# Reading a minibinder's interface with acylphosphatase

How does a small protein grip an exposed beta sheet? Backbone groups need precisely aligned partners, nonpolar side chains need covering, and charges need compensating when they lose water. That is the problem posed by our target, an acylphosphatase from Bacteroidota. Every structure and binding verdict here comes from computation rather than experiment.

Here is the target: MPVKSIFLVIAGRVQGVGYRYFAQHKAVELNLSGWVKNTPDGKVEIEATGEPENLNVFVGWMKIGPARAIIKTFAVSEITPTRTFTNFTIR

And here is our starting minibinder, 86 residues long: MTKKDEELLREFGKDPEAWFVIDLPDDKDKEKAKATLYIYDKNGKLKGAIKIKNVPKFIKKVKRDFSGLSKNFLEFLKDIERLLER

Folding the sequences together gives this model.
Amino acid sequence: MPVKSIFLVIAGRVQGVGYRYFAQHKAVELNLSGWVKNTPDGKVEIEATGEPENLNVFVGWMKIGPARAIIKTFAVSEITPTRTFTNFTIR
Amino acid sequence: MTKKDEELLREFGKDPEAWFVIDLPDDKDKEKAKATLYIYDKNGKLKGAIKIKNVPKFIKKVKRDFSGLSKNFLEFLKDIERLLER
């Protein structure tokens, strides 16, 4: 029952391929809150909070990405949540 | 680190086509964080997994003992360090 928070750093061909919209769509489907953004150095970062089983499914989808994505590195870590998010936004 | 682990890093740590996945566990004791590093070739085939008993020590050892590491792998190590700081 307790929610869990994770932080993801994804590198590769992940910007300009619809990755952020893919992440938002999956997060909404899985009832997750948080955000996704492109970084200046060409990566994607995600913070997500929700039920642990849904987070596991979400991580699975993020390792695949949208069709045009090519993932080269994928790091995920559990984090201590610093605040409550009510939706899942693209930053 | 086993001799097999070193051979994987020597071969794929230099390979700009290789890709890497790490699942960092519970972050309660980051000085002793354990993890598994998965290494894939350019075709997505799993080439091996390295069980890491202490992630900070692993990163230091790899940077110290391995030369010619790809830009991709060096950036990955920086991302891991940043995650451990959160």

In each round we compare a variant with the parent, the best design so far. Residues are the binder's unless I call them the target's.

## 1. p.Asn72Asp

The p.Asn72Asp variant is predicted to be better able to bind the target. The starting design has no reliable placement, whereas now Asp72, in helix 3, rests against target Lys72. Opposite charges plausibly help settle the complex. This becomes our parent.

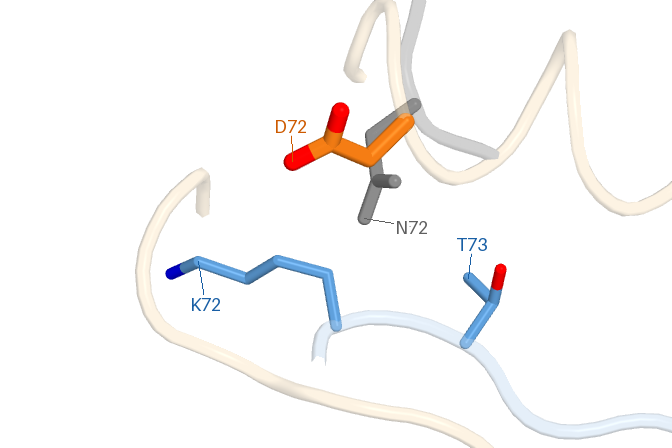
Here is p.Asn72Asp, with the old side chain gray, the new one orange, and target Lys72 and Thr73 blue. The close-ups each come from a single predicted structure, whose polar contacts are dashed; the text follows the consensus of the predictions, so the two can differ.

## 2. p.Arg82Asp

The computed interface for p.Arg82Asp is likely worse than the parent's. Arg82, in helix 3, lies near the similarly positive target Lys43, while aspartate makes no lasting contact. You might expect removing that repulsion to help, so the contacts leave this unexplained. We keep arginine.

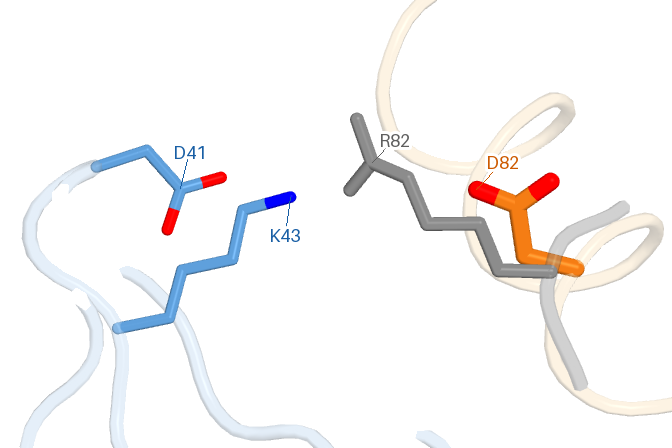
We see p.Arg82Asp with target Asp41 and Lys43.

## 3. p.Leu24Ile/p.Pro25Gly

In this model, p.Leu24Ile/p.Pro25Gly appears to leave the binder far better at binding. In strand 1, Ile24 retains leucine's packing against target Ser77 and backbone hydrogen bonding to target Val76, though not to target Glu78. In the adjoining loop, Gly25 grazes target Ser77, where proline had no stable contact. Elsewhere, Glu75 meets target Lys43, Asp79 nears target Asp41, and Leu83 leaves target Val9.

Isoleucine favors strands and glycine frees the backbone, so the segment may sit more comfortably. We cannot divide the credit, and both carry forward.

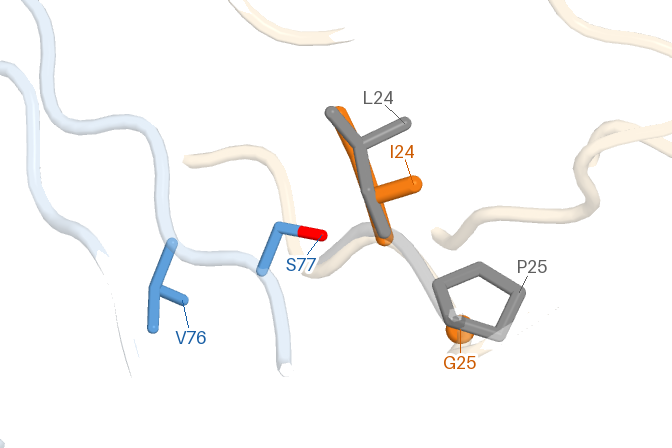
This is p.Leu24Ile/p.Pro25Gly with target Val76 and Ser77.

## 4. p.Phe76Asn/p.Arg86Tyr

For p.Phe76Asn/p.Arg86Tyr, predicted affinity declines steeply from the parent's. Phe76 in helix 3 had covered target Thr73, and the terminal Arg86 had leaned on target Phe7. Now no convincing complex forms. Losing a large nonpolar group or a positive charge could be responsible. We take neither mutation.

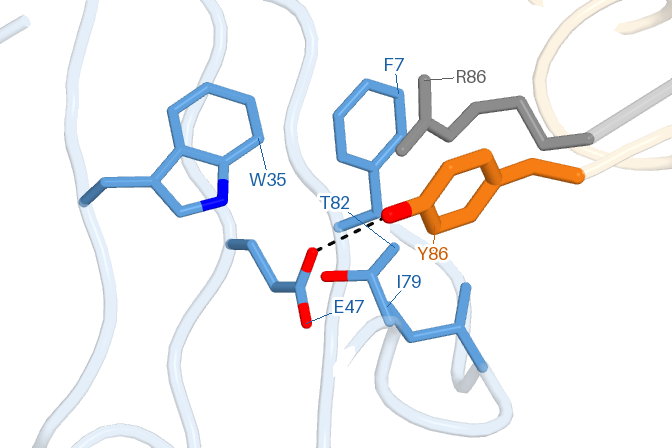
Here p.Arg86Tyr appears with target Phe7, Trp35 and Glu47.

## 5. p.Leu46Lys

Relative to the parent, p.Leu46Lys is predicted to make an equivalent binder. Neither side chain at this loop position holds on to the target, which probably explains the tolerance. The parent stands.

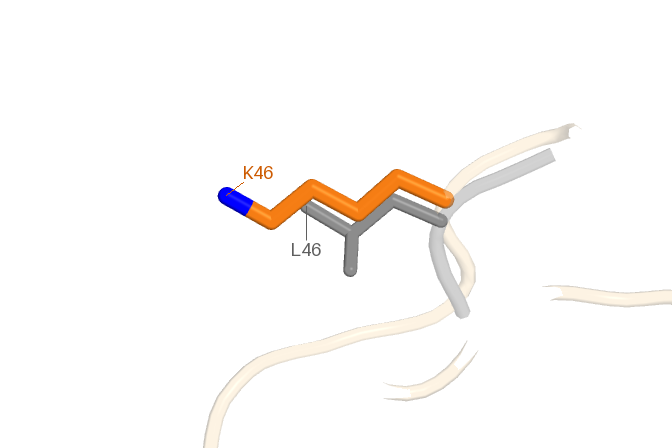
This is p.Leu46Lys, with no target residue near enough to draw.

## 6. p.Ala18Leu

Relative to the parent, p.Ala18Leu probably binds far worse, as modelled. Either loop residue only brushes target Lys72. However, Glu75 loses its packing against target Lys43, and Leu83 picks up target Val9. The extra bulk may shift how the binder sits. Alanine stays.

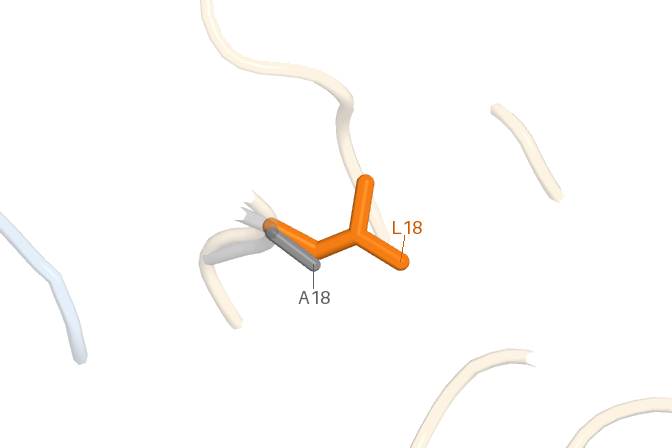
We see p.Ala18Leu, with no target residue within drawing range.

## 7. p.Ala18Leu/p.Asp79His

The p.Ala18Leu/p.Asp79His variant is expected to be much less able to bind. The parent's Asp79, in helix 3, touches target Val9 and forms a salt bridge with target Lys43, despite target Asp41 nearby. The variant cannot be placed reliably. Histidine gives up that negative charge, but Leu18 is already costly alone, so its share is unclear. We keep the parent.

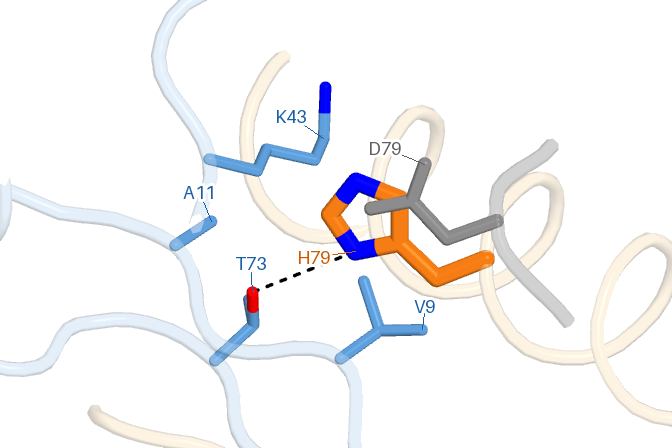
Here is p.Asp79His with target Val9, Ala11, Lys43 and Thr73.

## 8. p.Ile22Glu

The computed interface for p.Ile22Glu is likely far worse than the parent's. Ile22, in strand 1, pairs its backbone with target Phe74 and Val76 and covers target Ala75. With glutamate, no dependable arrangement emerges, presumably because burying a charge against a methyl group is expensive. Isoleucine stays.

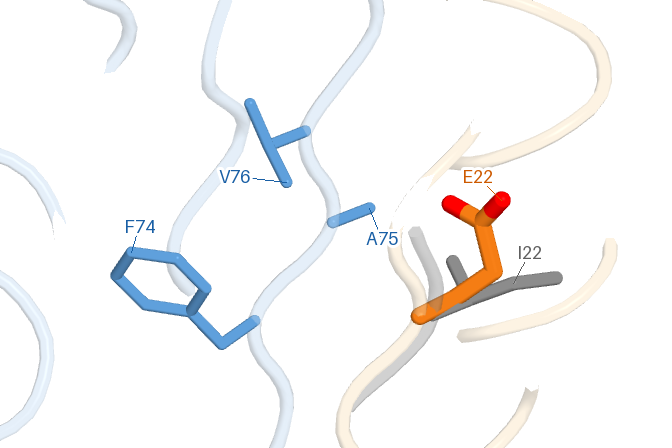
This is p.Ile22Glu with target Phe74, Ala75 and Val76.

## 9. p.Trp19Lys/p.Ile22Phe

In this model, p.Trp19Lys/p.Ile22Phe appears to leave the binder much worse at binding. Both strand positions keep their partners: target Lys72 for residue 19, and target Phe74, Ala75 and Val76 for residue 22. Leu83 adds contacts with target Val9 and Val76. Repulsion between lysines or crowding by the ring might contribute, but this pair cannot tell us which. Neither carries forward.

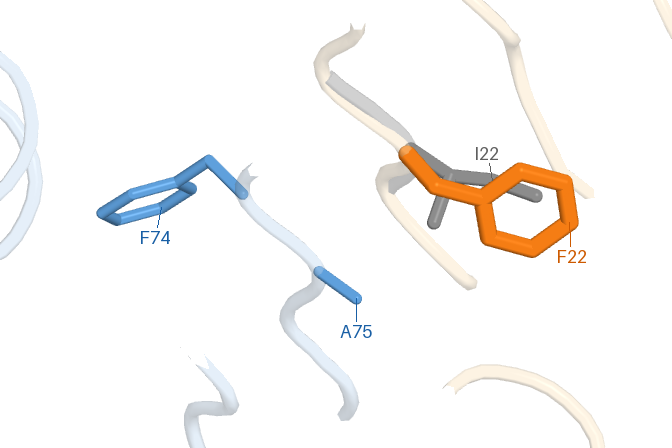
We see p.Ile22Phe with target Phe74 and Ala75.

## 10. p.Ala18Leu/p.Asp26Glu

For p.Ala18Leu/p.Asp26Glu, predicted affinity falls far below the parent's. Residue 18 still skims target Lys72. Loop residue 26, already near target Glu78, now presses against it, acid against acid. That looks unfavorable, although Leu18 alone could account for the decline. The parent remains.

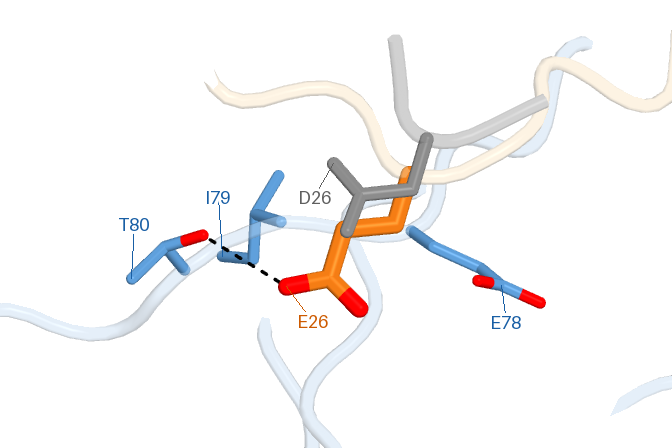
Here is p.Asp26Glu with target Glu78, Ile79 and Thr80.

## 11. p.Arg86Glu

Relative to the parent, p.Arg86Glu makes a much poorer predicted binder. The terminal residue lets go of target Phe7, and Leu83 trades target Ala75 and Ser77 for target Val9. Arginine's flat, positive end suits an aromatic ring and may hold this end of the helix in place. We retain it.

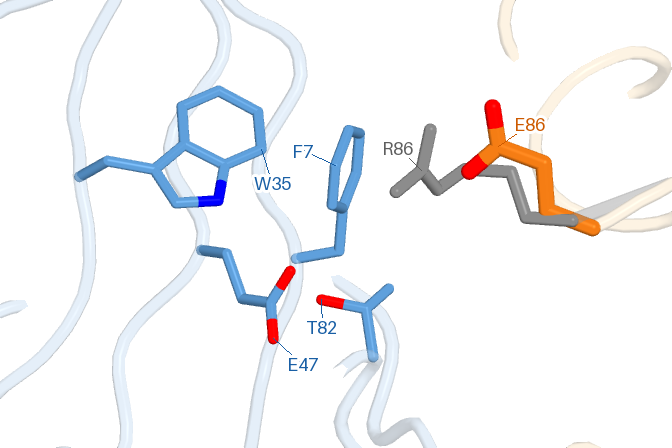
This is p.Arg86Glu with target Phe7, Trp35 and Glu47.

## 12. p.Ile22Phe

On its own, p.Ile22Phe is predicted to bind far worse than the parent. The backbone pairing and contact with target Ala75 survive, while Leu83 again reaches target Val9. So this mutation needs no help from Lys19 to do harm. Alongside the glutamate result, it suggests that position 22 needs to be both nonpolar and compact. We keep isoleucine.

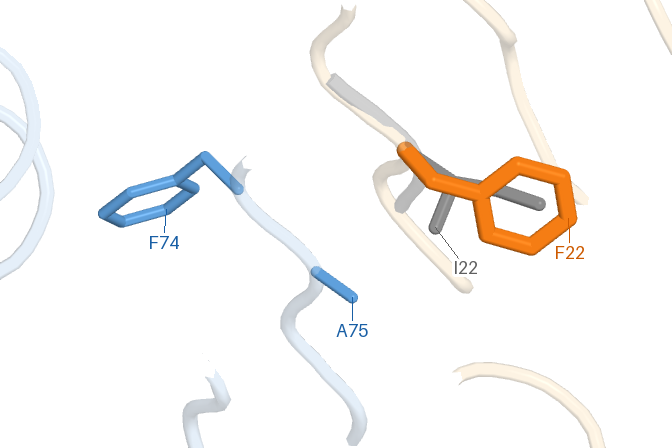
Here p.Ile22Phe appears beside target Phe74 and Ala75.

## 13. p.Asp72Asn

The p.Asp72Asn variant is expected to be less able to bind. Aspartate's salt bridge with target Lys72 gives way to glancing contacts with target Lys72 and Thr73. Pro16 also loses its backbone hydrogen bond to that lysine, and Glu75 its packing against target Lys43. Since aspartate and asparagine are similar in shape, charge is the likely difference, echoing round 1. Aspartate stays.

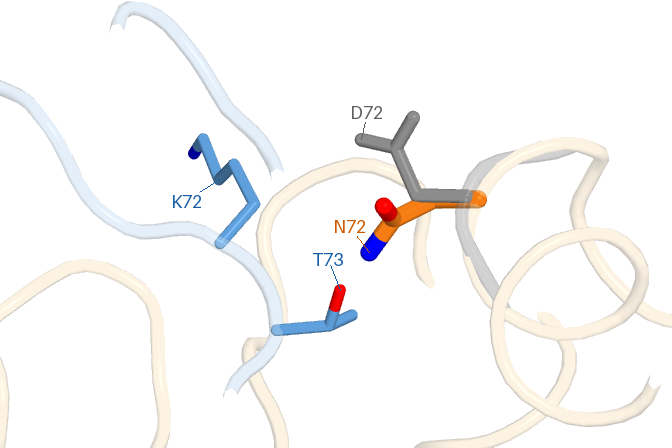
We see p.Asp72Asn with target Lys72 and Thr73.

## 14. p.Phe20Tyr/p.Leu83Tyr

The computed interface for p.Phe20Tyr/p.Leu83Tyr is likely much worse than the parent's. In strand 1, residue 20 keeps its backbone bonds to target Lys72 and Phe74 but stops covering target Thr73. In helix 3, residue 83 retains target Phe7 and Ser77, exchanges target Ala75 for target Ile79, and gains a hydrogen bond to the serine. Asp79 leaves target Val9. The new bond may not repay the disturbed packing, though neither mutation is isolated. We drop both.

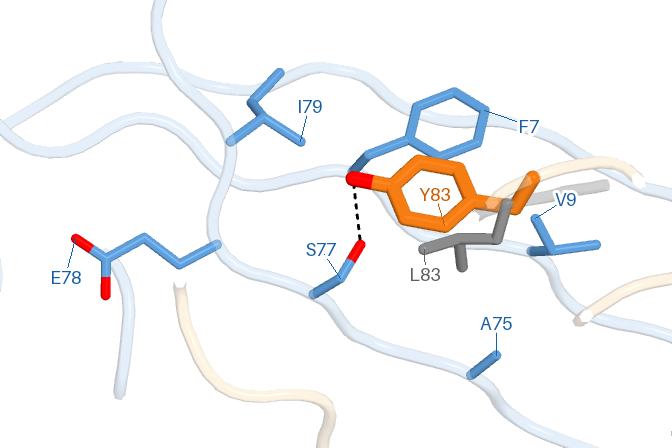
Here is p.Leu83Tyr with target Phe7, Ala75, Ser77 and Ile79.

## 15. p.Asp23Glu

In this model, p.Asp23Glu appears to leave the binder better at binding. This strand residue still lies against target Val76 and now also forms a salt bridge with target Lys63. The extra methylene seems to supply the necessary reach. This is our new parent.

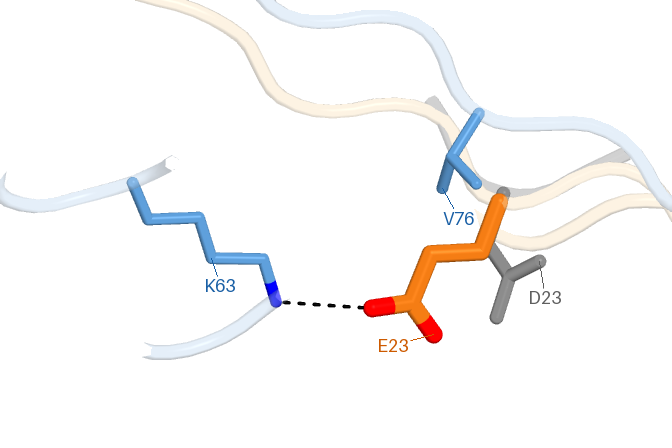
This is p.Asp23Glu with target Lys63 and Val76.

## 16. p.Phe20Gln/p.Ile24Gln

For p.Phe20Gln/p.Ile24Gln, predicted affinity drops sharply. In the parent, both residues pair with the target's backbone, with Phe20 against target Thr73 and Ile24 against target Ser77. The variant has no trustworthy bound position. Flexible, polar glutamines probably support that pairing less well, though we cannot separate their effects. We keep neither.

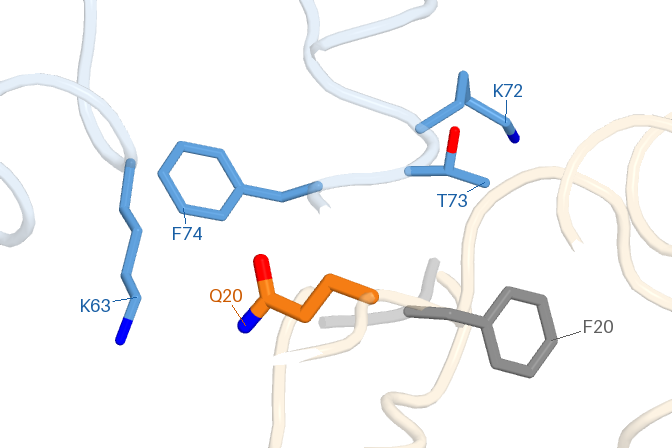
We see p.Phe20Gln, laid onto the parent's pose, with target Lys63, Lys72, Thr73 and Phe74.

## 17. p.Trp19Ser/p.Asp27Thr

Relative to the parent, p.Trp19Ser/p.Asp27Thr makes a better predicted binder. Serine preserves tryptophan's contact with target Lys72. In the loop, Thr27 hydrogen-bonds to the backbone of target Glu78, where aspartate had no consistent partner. Asp26 eases off that glutamate, and Asp72 regains its salt bridge with target Lys72, absent in the parent. Replacing a charge with a hydroxyl near an acidic residue may help, but the gain belongs to the pair. Both carry forward.

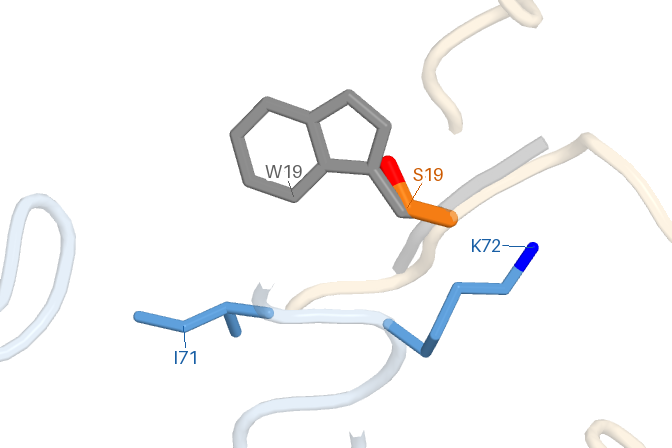
Here is p.Trp19Ser with target Ile71 and Lys72.

## What this target wants

The best design overall carries p.Trp19Ser/p.Asp23Glu/p.Leu24Ile/p.Pro25Gly/p.Asp27Thr/p.Asn72Asp. Its interface is confidently modelled, and it is predicted to bind far better than the start.

Its sequence is: MTKKDEELLREFGKDPEASFVIEIGDTKDKEKAKATLYIYDKNGKLKGAIKIKNVPKFIKKVKRDFSGLSKDFLEFLKDIERLLER

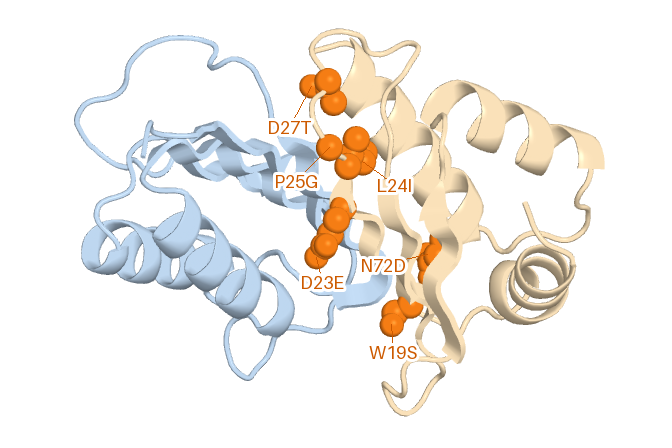
The whole complex shows the target in pale blue, the binder in pale orange, and side chains changed from the start as orange spheres.

The predictions favor a binder strand paired along the target's backbone from Lys72 to Glu78. That strand carries nonpolar Phe20, Ile22 and Ile24, followed by a loop with flexible Gly25 and hydrogen-bonding Thr27. Alongside it, Phe76 covers target Thr73, and Leu83 covers target Phe7, Ala75 and Ser77.

Around that core, they favor acids that reach lysines: Glu23 for target Lys63, Asp72 for target Lys72, and Glu75 and Asp79 for target Lys43. Positive Arg86 meets both target Phe7 and target Glu47.

They disfavor leucine's bulk at binder position 18, an acid or aromatic ring at 22, and acids at 82 or 86. Tested only as pairs, glutamines at 20 and 24, tyrosines at 20 and 83, and Asn76 with Tyr86 are also best avoided.